Researcher: The target is the transcriptional regulator WhiB from Actinomycetota: MQNWRDHAACRQEDPDLFFPIGTTGPAQVQAQQAKRVCGHCPVREQCLDWALETGQSIGIWGGTTETERRSLRRRARSRPRSG

The starting minibinder is: SARRRYQAALQTVLRVVPRYEAGTATRADVRERVAAARIALELSRNAEENGLDPEVARLILRYLRRVARILLAEPRFRSPELTEVIRELERALA

Predicted structure:
Amino acid sequence: MQNWRDHAACRQEDPDLFFPIGTTGPAQVQAQQAKRVCGHCPVREQCLDWALETGQSIGIWGGTTETERRSLRRRARSRPRSG
Amino acid sequence: SARRRYQAALQTVLRVVPRYEAGTATRADVRERVAAARIALELSRNAEENGLDPEVARLILRYLRRVARILLAEPRFRSPELTEVIRELERALA
């Protein structure tokens, strides 16, 4: 069921890279490094979709932080169209 | 659902980190987050049955261990609960 993970660029990296602790200096640098790896990932969009669907609250997924995913979920919950 | 409870517990743990960075975390804050981490740990022991990806669950346990070790390094947060959860995390990751 996790076929897209077999193609993820992050599998070639230290997995802890994608789980920075905190939002300050070193953690910020770590998050940017992880985002750069995700930027080259052929399945980045699938990874992000999976993280949004499953409600992942920790880690860098599809090049996004938890804060960014919270914003994305808020926008997705907003139904701008009404019938 | 088990997945929703798992992610809610992780959010509770995650929220201690900014308070720790700002120097405003209390012993009570840490104790509450330790209890949440144990919920996440228990759900991860049966990851597939609880609708969790086992590979991802293991990566998250590594994250929880790192957070717990950071907190334990501060004497003001030392507690039996924190020590116990670290032991449980070490066993789960062994």

All structures and binding outcomes here are computed predictions, not measurements. What do the binder replacements L10K and D53N do?

Modeller: The design scores below the start. In helix 1, Lys10 rests against target Ile58 as leucine did, while loop residue 53 loses a faint contact with target Trp50. Binder Arg3 and Gln7 also stop packing against target residues 54–56. A charge beside hydrophobic Ile58 may be unfavorable, but the two replacements are not separated.

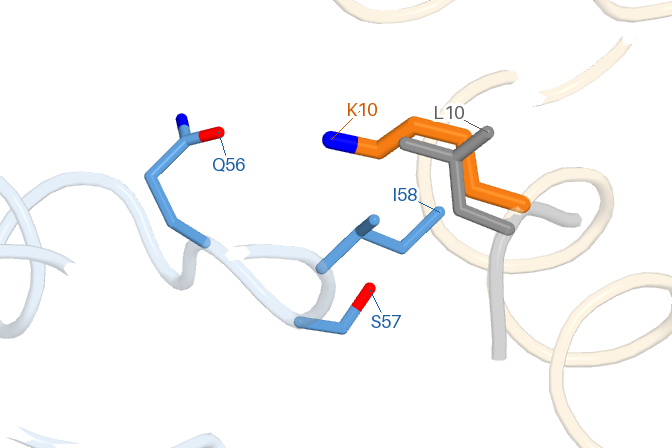
L10K near target Gln56, Ser57 and Ile58, with the old side chain gray, the new one orange and target residues blue. Each close-up shows one of several predicted models, with close polar atoms joined by dashes; the description keeps to bonds found in a majority of the models.

Researcher: What about R62D and R66K in helix 3?

Modeller: Predicted affinity is far lower, and the binder cannot be placed reliably. Both arginines formed salt bridges with target Asp16. Binder Asp62 probably repels it, and lysine may not reproduce Arg66's hydrogen bond to the target's Phe19 backbone.

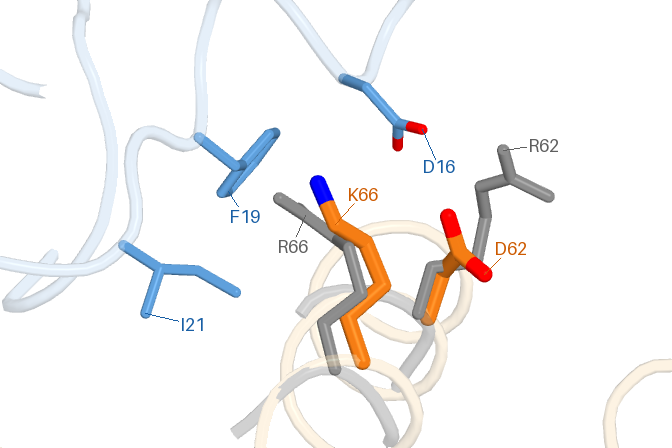
R62D and R66K near target Asp16, Phe19 and Ile21.

Researcher: And E21L with V56L?

Modeller: This scores far below the start, with no dependable binding position. Leucine cannot make binder Glu21's hydrogen bonds to target Thr23 and Thr24. At position 56, it may crowd target Trp50 and Trp61, where valine fitted.

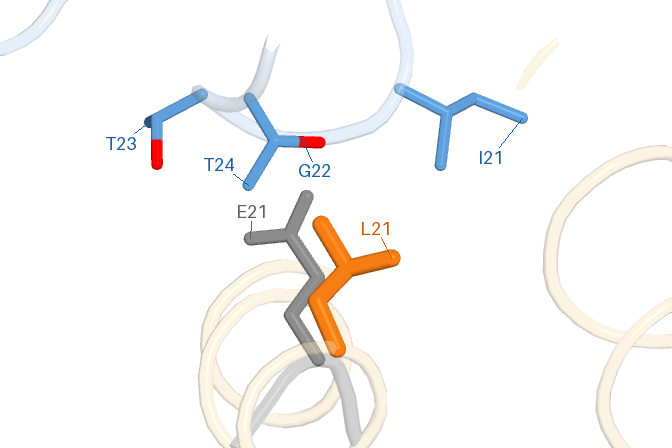
E21L laid onto the earlier pose, near target Gly22, Thr23 and Thr24.

Researcher: How do D53E, E55P and R66G fare?

Modeller: The modelled interface deteriorates. The longer Glu53 gains a salt bridge to target Arg5 and a hydrogen bond to target Trp50. However, Pro55 and Gly66 give up salt bridges to target Arg11 and Asp16, and the bond to target Phe19 goes too. These losses apparently outweigh the gains.

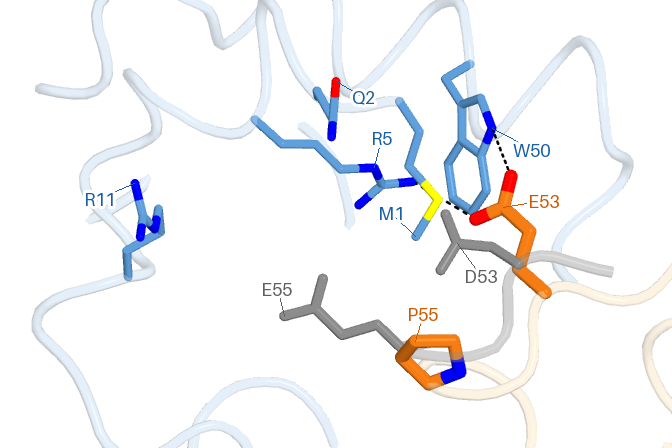
D53E and E55P near target Arg5, Arg11 and Trp50.

Researcher: What happens with Q11R, I60P and S79T?

Modeller: Predicted affinity is about unchanged, so the start remains the best design so far. Arg11 only grazes target Ser57, where glutamine packed, while Pro60 gains contact with target Ile58, possibly compensating. Loop residue 79 makes no lasting target contact either way.

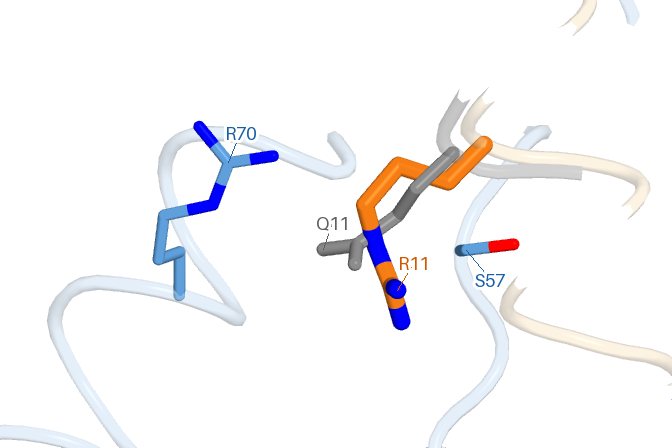
Q11R near target Ser57 and Arg70.

Researcher: And Q7N with E21N, both in helix 1?

Modeller: That design scores below the start. Asn7 trades glutamine's hydrogen bonds with target Ser57 for one to the target's Thr54 backbone. Asn21 loses the bonds to target Thr23 and Thr24. Asparagine may be too short at both sites.

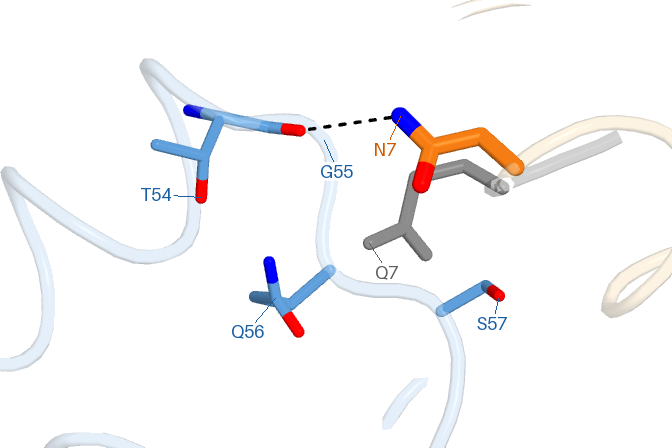
Q7N near target Thr54, Gln56 and Ser57.

Researcher: What do V56K and V67I do?

Modeller: The modelled interface deteriorates sharply, leaving the binder's placement uncertain. Val56 lay against target Trp50 and Trp61, and Val67 against target Ile21. Putting a charge against the tryptophans seems the likelier problem, though isoleucine's extra bulk could contribute.

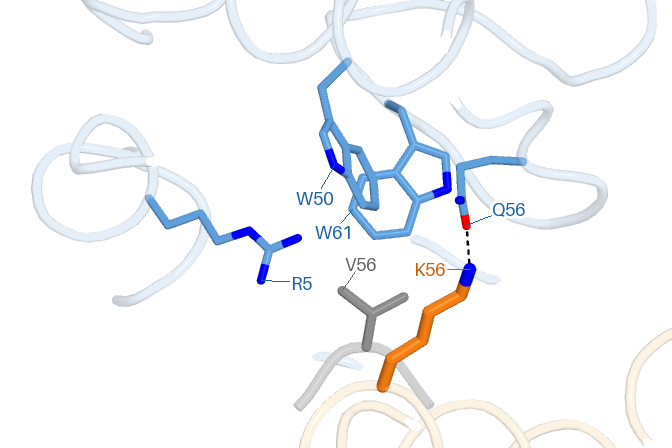
V56K near target Arg5, Trp50 and Trp61.

Researcher: How about Q7H, L14Y and Y63D?

Modeller: Predicted affinity is much lower, with no reliable complex to inspect. Binder Tyr63 covered target Phe19, Ile21 and Ile58, a hydrophobic patch that probably suits aspartate poorly. Gln7's bonds to target Ser57 and Leu14's contact with target Glu66 may also suffer.

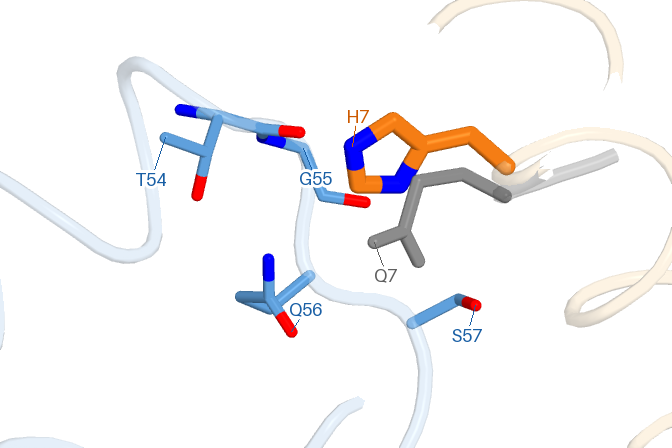
Q7H laid onto the earlier pose, near target Gly55, Gln56 and Ser57.

Researcher: And L14K, R62D and Y63Q?

Modeller: This scores far below the start, and its orientation is unresolved. Lys14 could in principle pair with target Glu66, but the design removes the aromatic ring from the hydrophobic patch and puts an acid near target Asp16. Either could be costly.

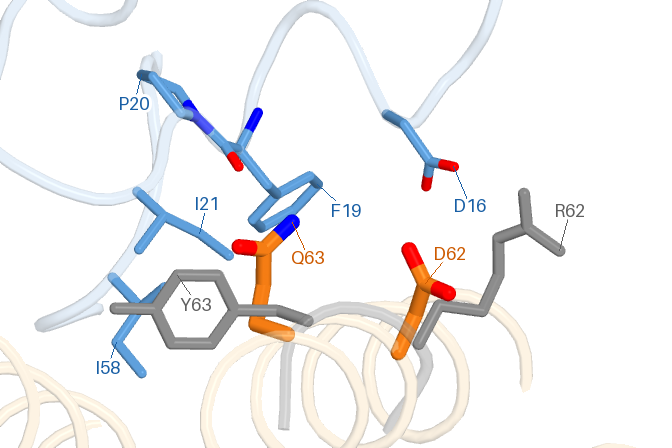
Y63Q and R62D laid onto the earlier pose, near target Asp16, Phe19 and Ile58.

Researcher: What follows from E21M and R66P?

Modeller: Predicted affinity is far lower, without a trustworthy binding arrangement. Methionine cannot replace Glu21's bonds to the target threonines. Proline removes a salt bridge to target Asp16 and may distort helix 3.

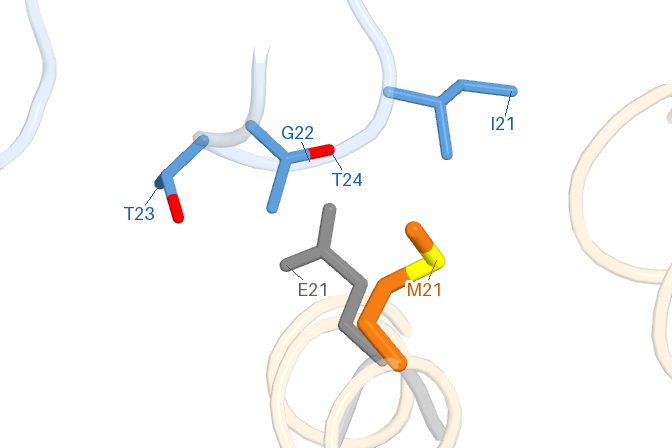
E21M laid onto the earlier pose, near target Thr23 and Thr24.

Researcher: What about E21F, D53E and I70M?

Modeller: The modelled interface deteriorates greatly, and the new contacts are uncertain. Phenylalanine lacks Glu21's hydrogen-bonding group, and methionine may alter position 70's fit against target Ile21. Glu53 gained contacts in an earlier design but does not rescue this one.

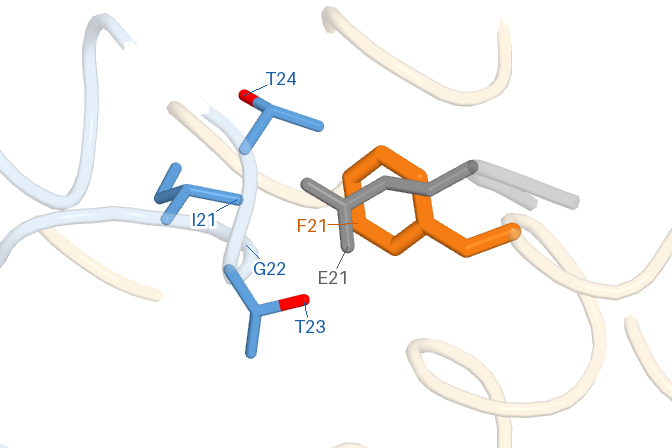
E21F near target Gly22, Thr23 and Thr24.

Researcher: And L59P, I60S and E88K?

Modeller: The design scores far below the start. Pro59 keeps leucine's contact with target Phe19 but loses target Pro15, Ser60 merely brushes target Ile58, and position 88 stays off the interface. Binder Tyr63 also loses target Phe19, and binder Arg66 its salt bridge, suggesting that proline disturbs helix 3.

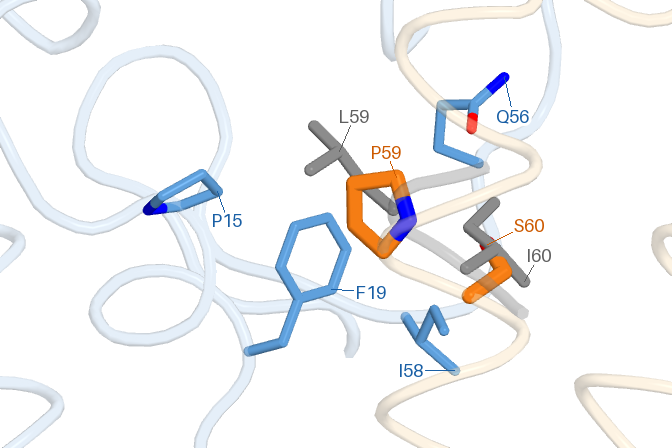
L59P and I60S near target Pro15, Phe19 and Ile58.

Researcher: How do Q11G and Y63W fare?

Modeller: Predicted affinity is higher, making this the best design so far, and both replacements carry forward. Trp63 keeps tyrosine's hydrophobic contacts and adds a hydrogen bond to the target's Pro20 backbone, a plausible source of the gain. Gly11 has less contact with target Ser57 than glutamine had, and binder Leu14 and Ile60 take over from Leu10 against target Ile58. Neither replacement is tested alone.

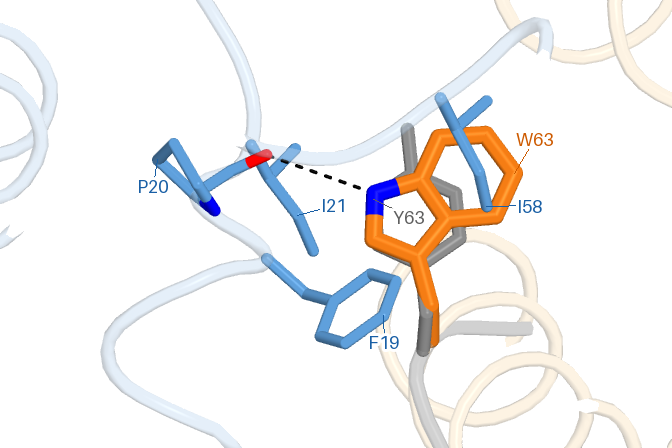
Y63W near target Phe19, Pro20, Ile21 and Ile58.

Researcher: What does adding L14A, L59N and I60Q do?

Modeller: The modelled interface improves, and all three are kept. Gln60 packs against target Phe19 and Ile58 as isoleucine did, while its amide adds a hydrogen bond to target Gln56. Asn59 retains leucine's contacts with target Pro15 and Phe19. Ala14 gives up most of its packing, but its small size may let helix 1 settle closer: binder Gln7 now bonds to target Gln56, Gly11's backbone bonds to target Ser57, and Leu10 returns to target Ile58.

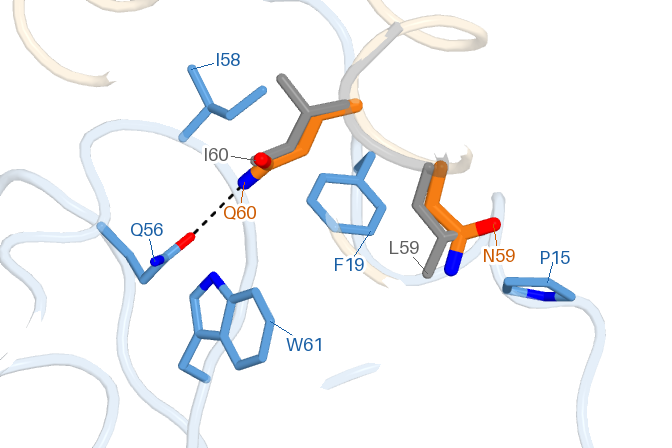
I60Q and L59N near target Pro15, Phe19, Gln56 and Ile58.

Researcher: And Q7K with G11H?

Modeller: This scores far below the best design so far. Lys7 bonds to the target's Thr54 backbone instead of its Gln56 and Ser57, and His11 loses glycine's backbone bond to target Ser57. The larger side chains probably disrupt this close fit.

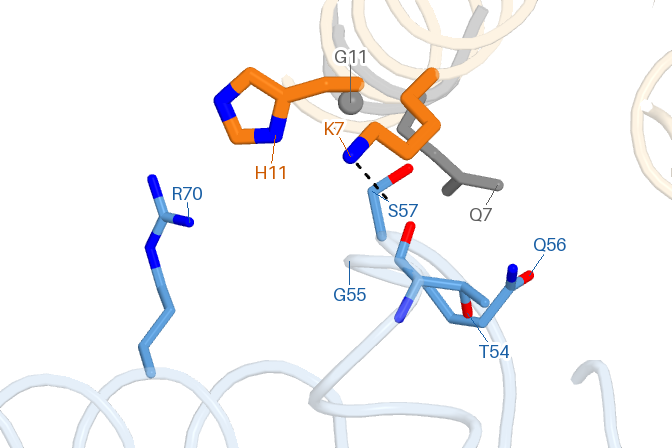
Q7K and G11H near target Thr54, Gln56, Ser57 and Arg70.

Researcher: What about R19K and R65L?

Modeller: Predicted affinity stays about level, and neither replacement is kept. Neither position engages the target consistently before or after, which probably explains the tolerance.

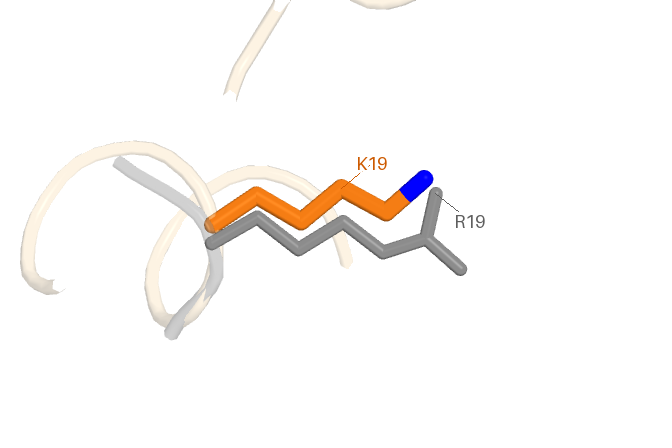
R19K, with no target residue close enough to draw.

Researcher: What happens with R4E and Q60P?

Modeller: The modelled interface deteriorates severely. Position 4 has no stable target contact in either form. Pro60 still meets target Ile58 but loses target Phe19 and the bond to target Gln56. Binder Glu55 also loses target Arg11, and Asn59 loses target Pro15. Proline was tolerated here in an earlier design, perhaps because the isoleucine it replaced contributed less than glutamine does, though R4E may matter too.

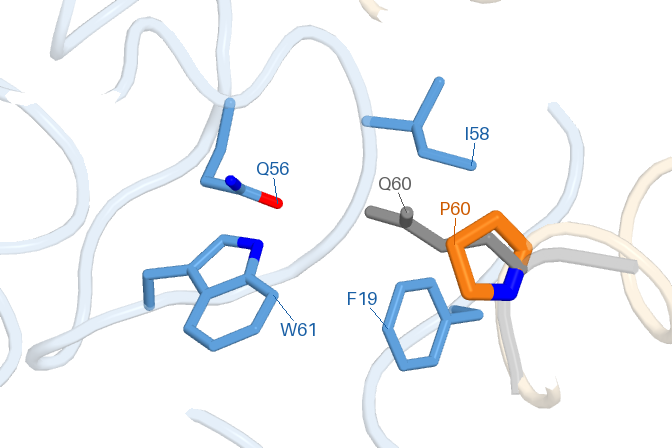
Q60P near target Phe19, Gln56 and Ile58.

Researcher: Which design is best overall?

Modeller: The one carrying Q11G, L14A, L59N, I60Q and Y63W, whose predicted affinity is far higher than the start's: SARRRYQAALGTVARVVPRYEAGTATRADVRERVAAARIALELSRNAEENGLDPEVARNQLRWLRRVARILLAEPRFRSPELTEVIRELERALA

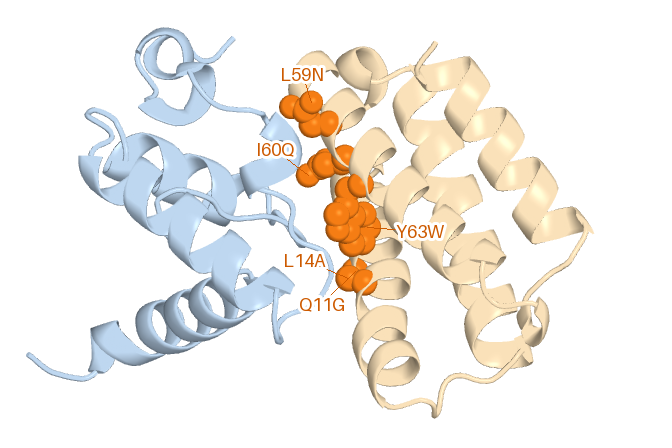
The final complex, with the target pale blue, the binder pale orange and side chains that differ from the start as orange spheres.

Researcher: What does this target want from a binder?

Modeller: The predictions favor hydrophobic packing combined with well-placed polar groups, although each position's role is inferred from grouped replacements. In helix 3, that means tryptophan at 63 and glutamine at 60, which both cover target Phe19 and Ile58 while making hydrogen bonds. Compact Val56 suits the target's tryptophans, Val67 and Ile70 meet target Ile21, and position 59 accepts leucine or asparagine. Arginines at 62 and 66 complement target Asp16, while acids at 53 and 55 face target Arg5 and Arg11.

In helix 1, they favor Gln7 for bonding to target Gln56 and Ser57, Leu10 against target Ile58, small residues at 11 and 14, and Glu21 reaching target Thr24. They disfavor an acid at 62, charges against hydrophobic patches, nonpolar residues at 21, and prolines that displace helix 3's contacting side chains.